# Swapping Side Chains on a Minibinder for PurS

The target is bacterial phosphoribosylformylglycinamidine synthase subunit PurS.

Target sequence: MKARVHVSLKTGVLDPQGKAIGLTLANLGFTGLGEVRQGKLIELELTEDDAEAARKSVEEMCEKLLANTVIENYAIEFEDD

Starting minibinder sequence: SNYRKRMEEIFEAFEEEDIEDDEDLQELLELLEEVLKRIKAVEEQEGMSPVKKEYHKREAFEDFQFVAKIFLMFLRKLRRRQQ

Here is the predicted structure of the unmutated complex.
């Protein structure tokens, strides 16, 4: 079973790297850009076959390590094979 | 490149005063200050395990290095225009 974890900053939290990317793109001549925000995609291969147990395990991984929930949200998607 | 070395390069540029009027460089300095505040906030966060603190501090240091590199690139372009 494969899980995809999307980690992103909460709405309203400043994204310094996203802002710097935006400045760089403008300097390269791109126009019509609004806010640029960066996130992470973390892909996990799991040996667990039970979907509920897998979700609980990945949620715990997010809370214990992968997301700083003070400033970040996470969303978990599972691949059906 | 070393985090300390990049900080020194930015502080030296800051003291030259020719960047005070450049809006892009000023914004990049504010972004660098924000990343430093976040590194401190992670270190001081209650209930966060040492390994989680280290994980998120390393991510913030990577953000700092990226923004610092962009600052130095913009500074180099400014100095070229002054020649």
């Amino acid at each position: 079973m494969k899980a995809r974890v999307h980690v992103s900053l909460k709405t309203g939290v400043l994204d310094p790297q996203g802002k710097a990317i935006g400045l760089t793109l403008a300097n390269l001549g791109f126009t019509g850009l609004g806010e640029v925000r960066q996130g992470k995609l973390i892909e996990l291969e799991l040996t667990e076959d039970d979907a509920e147990a897998a979700r609980k395990s990945v949620e715990e991984m997010c809370e214990k390590l992968l997301a700083n929930t003070v400033i970040e949200n996470y969303a978990i998607e599972f691949e059906d094979d | 490149s070393n985090y300390r070395k990049r900080m020194e390069e930015i502080f030296e540029a800051f003291e030259e005063e020719d960047i005070e009027d450049d809006e892009d460089l000023q914004e990049l300095l504010e972004l660098l200050e924000e990343v430093l505040k976040r590194i401190k906030a992670v270190e001081e966060q209650e209930g966060m395990s040492p390994v989680k603190k280290e994980y998120h501090k390393r991510e913030a240091f990577e953000d700092f290095q990226f923004v610092a590199k962009i600052f130095l690139m913009f500074l180099r372009k400014l100095r070229r225009r002054q020649q």

Every structure and every effect described here was computed from modelled interfaces; none was measured in an experiment.

## 1. H56→M + V67→S

The running best is, for now, the starting design. Both swaps sit on the binder's helix 3. H56 uses its side chain to hydrogen-bond the target's L65 backbone and packs against A67 and N68, while V67 packs on the target's P16.

So here's the deal with the H56→M + V67→S variant: it is predicted to bind the target worse, so the starting design stays the running best. M56 still packs on A67 and N68 but loses the hydrogen bond, and S67 shifts from P16 to A20. Methionine is a poor replacement for histidine's polar ring, which may explain part of the drop; the pair can't be separated.

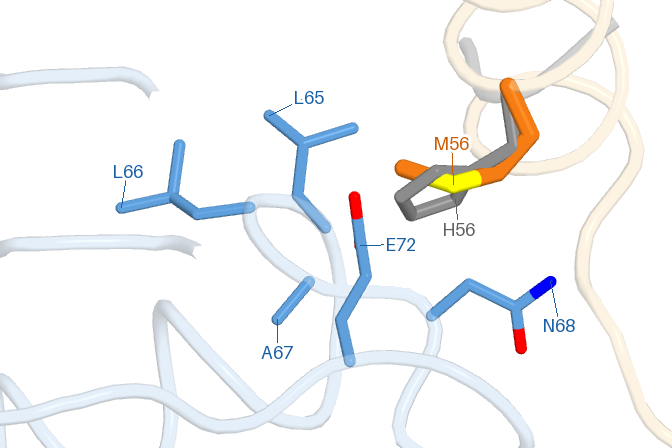
Binder swap H56→M beside target residues L65, A67 and N68, with the old side chain in gray, the new one in orange and the target in blue. Throughout, dashed lines are the polar contacts of just the one model drawn; the discussion ignores those that don't recur across predictions.

## 2. K52→F + D63→L + F66→L

All three are on helix 3. The K52 side chain hydrogen-bonds the target's backbone at E63 and A67 and packs on K64 and L65. D63 only grazes Q17 and Q38, and F66 packs on Q17, A20 and I21.

Carrying these swaps, the binder is predicted to be impaired in binding relative to the running best, which is kept. F52 now packs only on the target's N68, and L66 keeps only Q17. L63 gains P16 and Q17, but that doesn't rescue the candidate. Phenylalanine's side chain can't form lysine's hydrogen bonds, a likely contributor.

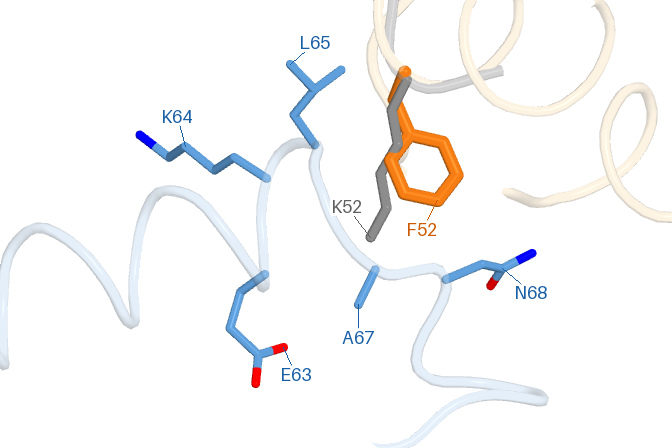
Binder swap K52→F near target residues E63, K64, L65, A67 and N68.

## 3. R38→S + D63→S

R38, on helix 2, hydrogen-bonds the target's L14 backbone through its side chain. D63, on helix 3, makes only marginal contact with Q17 and Q38.

With R38→S + D63→S in place, predicted binding stays level, and the running best is unchanged. S38 is too short to keep a steady target contact, while S63 packs on the target's Q17. The arginine's bond may matter little, or the new contact may offset its loss.

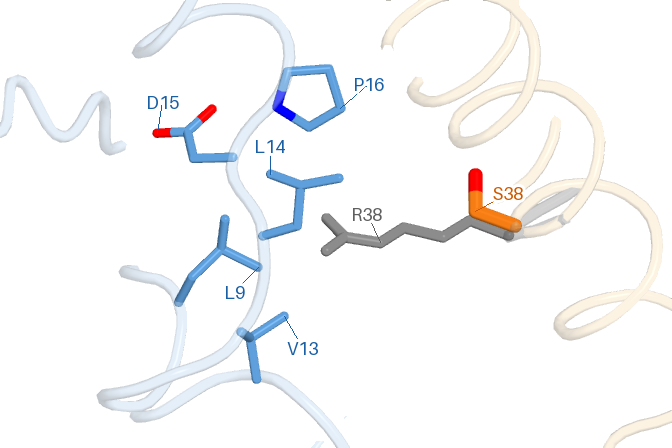
Binder swap R38→S near target residues L14 and P16.

## 4. R38→Y + H56→Y + F66→Y

This candidate puts tyrosine at three places: R38, which bonds the L14 backbone; H56, which bonds the L65 backbone and packs on A67 and N68; and F66, which packs on Q17, A20 and I21.

R38→Y + H56→Y + F66→Y, compared with the running best, is predicted to reduce affinity for the target, so none of it carries forward. Yet Y38 reaches the target's N68 and I71, Y56 adds backbone bonds at A67 and N68, and Y66 keeps its packing. Binder K52, however, loses its L65 packing and its A67 bond. The bulkier Y56 may crowd it, but the contacts don't settle the cause.

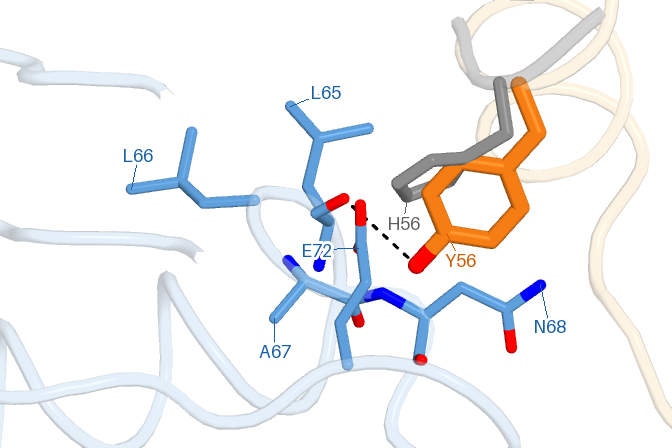
Binder swap H56→Y near target residues L65, L66, A67 and N68.

## 5. L28→R + K77→Y

L28, on helix 2, packs on the target's A20 and L23. K77, near the end of helix 3, hydrogen-bonds N27.

So here's the deal with the L28→R + K77→Y variant: it is predicted to bind far worse, and the running best stands. R28 keeps L23 and gains a hydrogen bond to N27 but loses A20. Y77 has no steady target contact, and neighbouring F74 no longer packs on L23. A charged side chain beside greasy A20 and L23 is a plausible problem, though Y77 may share the blame.

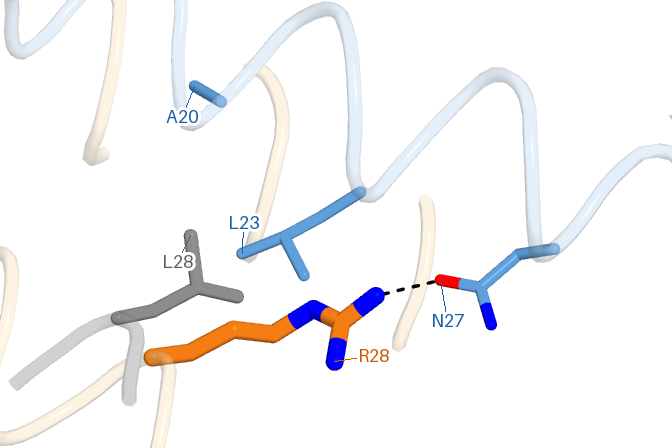
Binder swap L28→R near target residues A20, L23 and N27.

## 6. R38→M + E44→N + R79→K

Of these three, only R38 touches the target, through its bond to the L14 backbone. E44 and R79 have no steady contact.

Carrying these swaps, the binder is predicted to be unchanged in binding relative to the running best, which stays as it was. M38 trades the hydrogen bond for packing on the target's L14 and P16; N44 and K79 remain out of contact. One kind of contact seems to substitute for the other here.

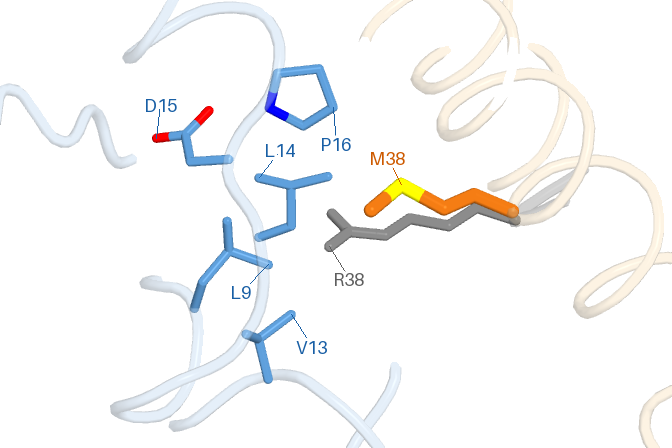
Binder swap R38→M near target residues L14 and P16.

## 7. F66→H + V67→Y

These neighbours on helix 3 both face the target: F66 packs on Q17, A20 and I21, and V67 on P16.

With F66→H + V67→Y in place, predicted binding falls, and the running best is retained. H66 loses all steady contact, while Y67 packs on the target's Q17, I21 and Q38. On helix 2, L28 lets go of A20 and L23, and L31 of L14. The large Y67 may be displacing its surroundings, but the loss of F66's packing is just as plausible a cause.

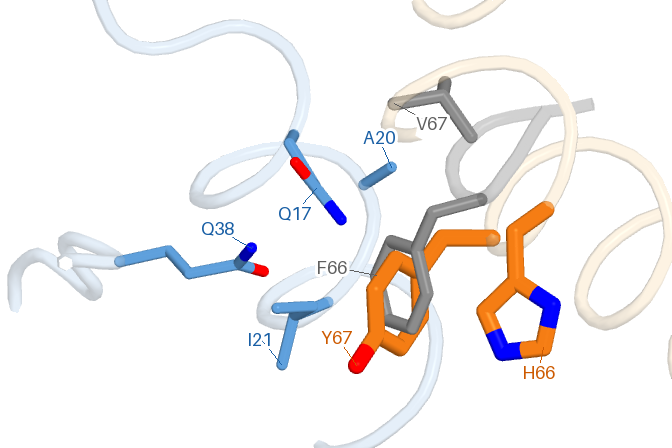
Binder swaps F66→H + V67→Y near target residues Q17, A20, I21 and Q38, with the old binder laid onto the new pose.

## 8. D24→M + L28→M

Both positions are on helix 2. D24 grazes the target's L23, and L28 packs on A20 and L23.

D24→M + L28→M, compared with the running best, is predicted to reduce affinity for the target, so neither swap is kept. M24 gains packing on L23 and N27, but M28 loses A20 and binder F74 loses L23. Methionine is more flexible than leucine, which may make it a less settled fit at 28.

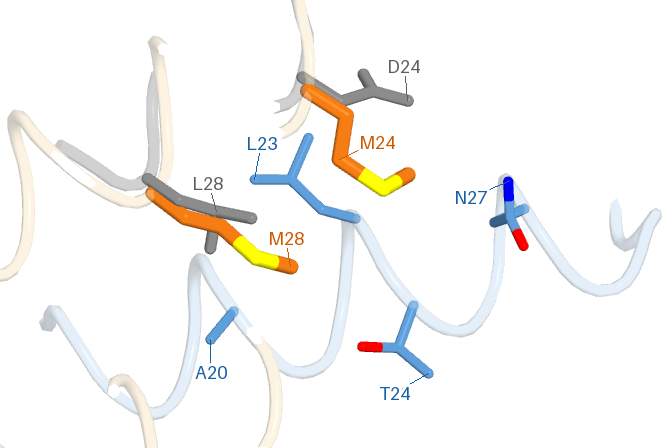
Binder swaps D24→M + L28→M near target residues A20, L23 and N27.

## 9. E34→R + K77→Q

E34, on helix 2, packs on the target's L14. K77 hydrogen-bonds N27.

So here's the deal with the E34→R + K77→Q variant: it is predicted to bind about the same, and the running best doesn't change. R34 still packs on L14, and Q77 still bonds N27. Reversing the charge at 34 seems tolerable, probably because packing is the only contact there.

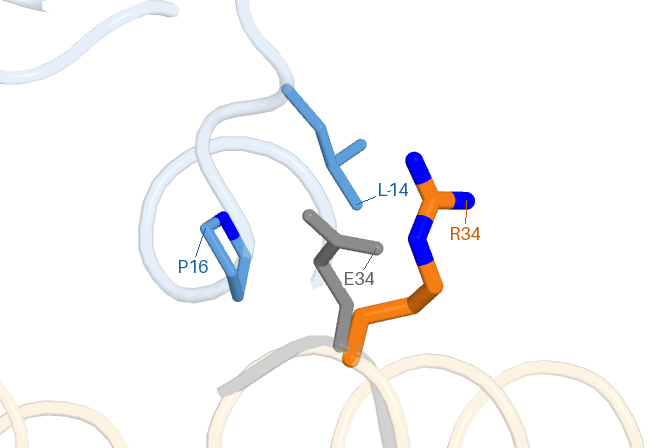
Binder swap E34→R near target residues L14 and P16.

## 10. L31→E + V67→M

L31, on helix 2, packs on the target's L14, P16 and K19. V67 packs on P16.

Carrying L31→E + V67→M, the binder is predicted to be badly impaired in binding relative to the running best, which holds. E31 forms a salt bridge with the target's K19 but drops P16, while M67 keeps P16. Elsewhere, E27 loses L23 and L28 loses A20. Putting a charge where a greasy side chain packed is the likelier cost, and the salt bridge doesn't appear to repay it.

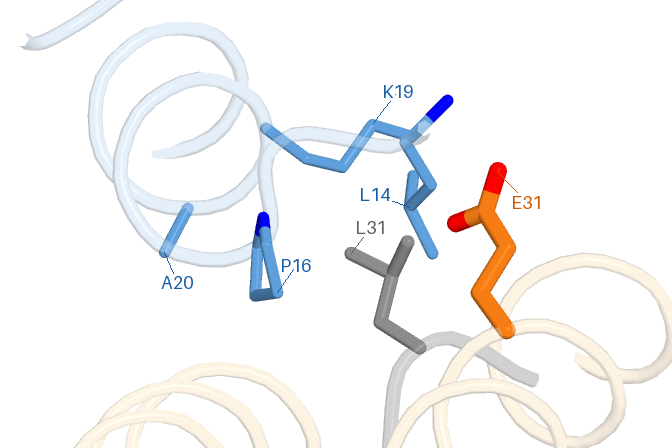
Binder swap L31→E near target residues L14, P16 and K19.

## 11. D24→S + E27→Q + Y55→D

On helix 2, D24 grazes the target's L23 and E27 packs on it. On helix 3, Y55 packs on L65 and L66.

With these swaps in place, predicted binding falls steeply, and the running best remains. S24 and Q27 touch what their predecessors touched. D55 keeps L65 but loses L66; nearby, H56 loses its L65 bond and A67 packing, and E59 its packing on K40. Replacing an aromatic ring with a small charged group is the likeliest cause, though not an isolated one.

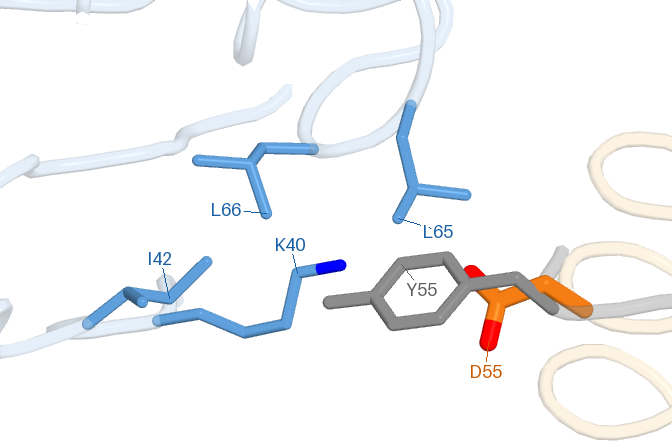
Binder swap Y55→D near target residues K40, L65 and L66.

## 12. Q45→N + K77→Q

Q45, in the loop between helices 2 and 3, hydrogen-bonds the target's N68. K77 bonds N27.

Q45→N + K77→Q, compared with the running best, is predicted to preserve affinity for the target, so the running best stays put. N45, one carbon shorter, loses N68 and merely grazes V70, and Q77 only grazes N27. Binder M48 now packs on N68, which may compensate.

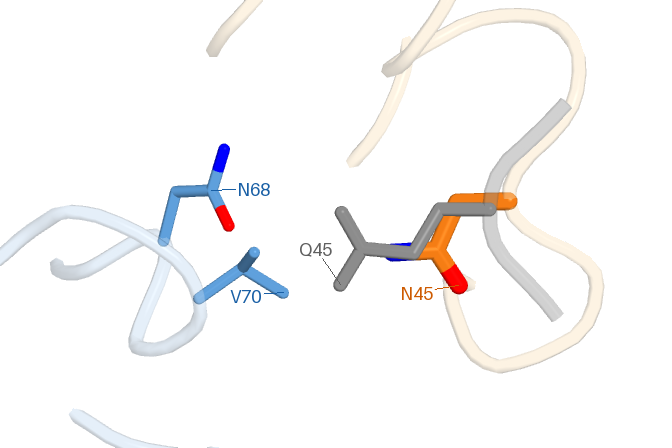
Binder swap Q45→N near target residues N68 and V70.

## 13. R38→Y + D63→T + K77→Q

R38 bonds the target's L14 backbone, D63 grazes Q17 and Q38, and K77 bonds N27.

So here's the deal with the R38→Y + D63→T + K77→Q variant: it is predicted to bind the target better. It becomes the running best, so Y38, T63 and Q77 carry forward. Y38 hydrogen-bonds N68 and packs on I71, T63 bonds and packs on Q17, and Q77 keeps N27. The new contacts at 38 and 63 are the likeliest source, though their shares are unknown.

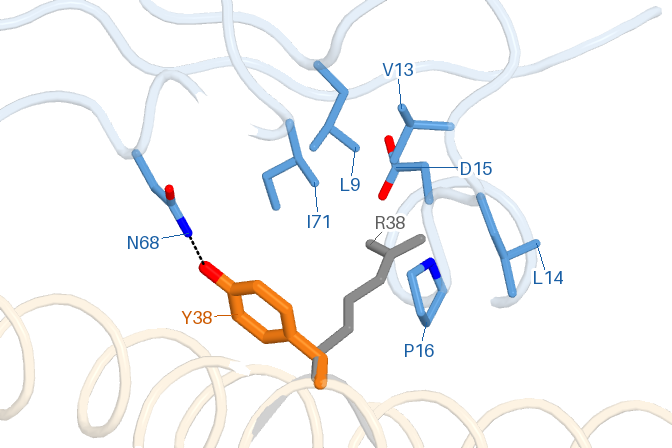
Binder swap R38→Y near target residues L14, N68 and I71.

## 14. I70→L + F74→L

On helix 3 of the new running best, I70 grazes the target's A20 and T24, and F74 packs on L23, T24 and N27.

Carrying I70→L + F74→L, the binder is predicted to be impaired in binding relative to the running best, which is kept. L70 gains packing on A20, but L74 barely meets L23 and N27, and Q77 loses its N27 bond. Leucine is smaller than phenylalanine and lacks its flat ring, so it probably fills the space at 74 less well.

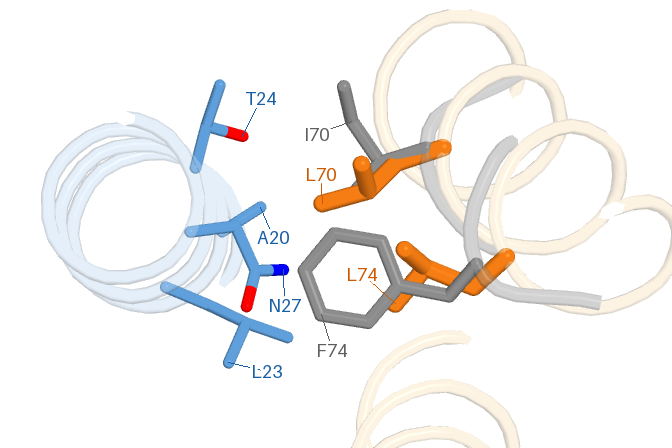
Binder swaps I70→L + F74→L near target residues A20, L23, T24 and N27.

## 15. L31→Q + F74→Y

L31 packs on the target's L14, P16 and K19; F74 packs on L23, T24 and N27.

With L31→Q + F74→Y in place, predicted binding falls steeply, and the running best survives. Q31 loses L14. Y74 bonds N27 and the backbone of L23 and T24 but gives up packing on L23, and Q77 loses N27. Polar groups seem a poor trade for greasy packing here, though the two swaps can't be told apart.

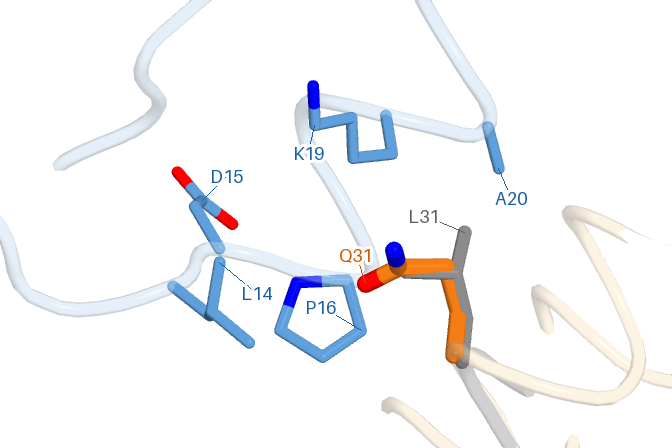
Binder swap L31→Q near target residues L14, P16 and K19.

## 16. M48→F + I70→V

M48, in the loop before helix 3, grazes the target's N68. I70 grazes A20 and T24.

M48→F + I70→V, compared with the running best, is predicted to enhance affinity for the target, so both swaps are kept. F48 now packs on N68, V70 touches what I70 did, and L28 loses A20. The broad aromatic ring at 48 is the likelier source of the gain, since contacts at 70 don't change.

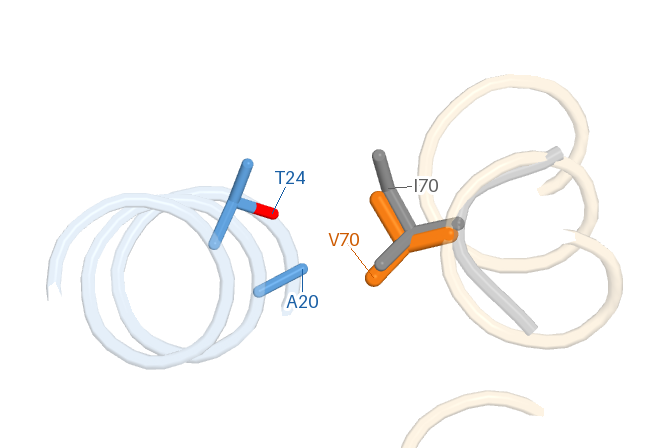
Binder swap I70→V near target residues A20 and T24.

## The overall best

The last candidate is the overall best, predicted to bind better than the start. It carries R38→Y, M48→F, D63→T, I70→V and K77→Q.

Final minibinder sequence: SNYRKRMEEIFEAFEEEDIEDDEDLQELLELLEEVLKYIKAVEEQEGFSPVKKEYHKREAFETFQFVAKVFLMFLRQLRRRQQ

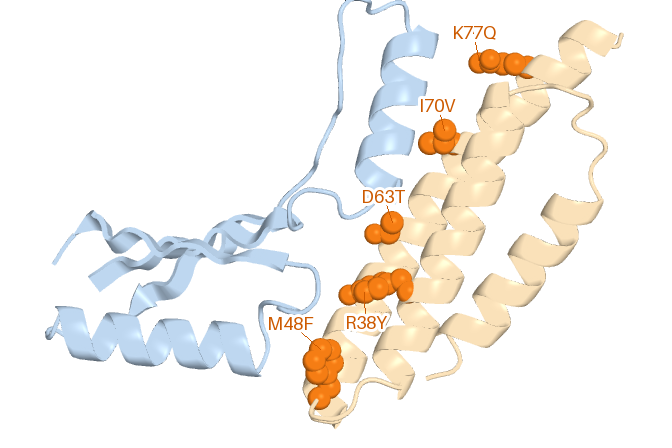
The whole final complex, with the target in pale blue, the binder in pale orange and the side chains that differ from the start as orange spheres.

## What this target wants from a binder

The predictions favor a greasy core. Keep leucine at 28 and 31, facing the target's L14, P16, A20 and L23, and phenylalanine at 66 and 74, facing Q17, A20, I21, L23 and N27. Every replacement tried at these four positions sat in a losing candidate, and both swaps at 31 came with large losses. Valine at 67 has the same record. Avoid charge at 28 and charged or polar groups at 31, even when they bring a new bond.

Around the target's 63–68 stretch, the predictions favor keeping K52 and H56, whose side chains bond its backbone, and aromatic Y55. An aromatic at 48 looks useful against N68.

The rim is more forgiving. Position 38 accepts several side chains, and tyrosine there appears in both a losing and a winning candidate. Threonine at 63 suits Q17, glutamine at 77 can hold N27, and 34 tolerates either charge. Since swaps always came in groups, these remain leads rather than proven single effects.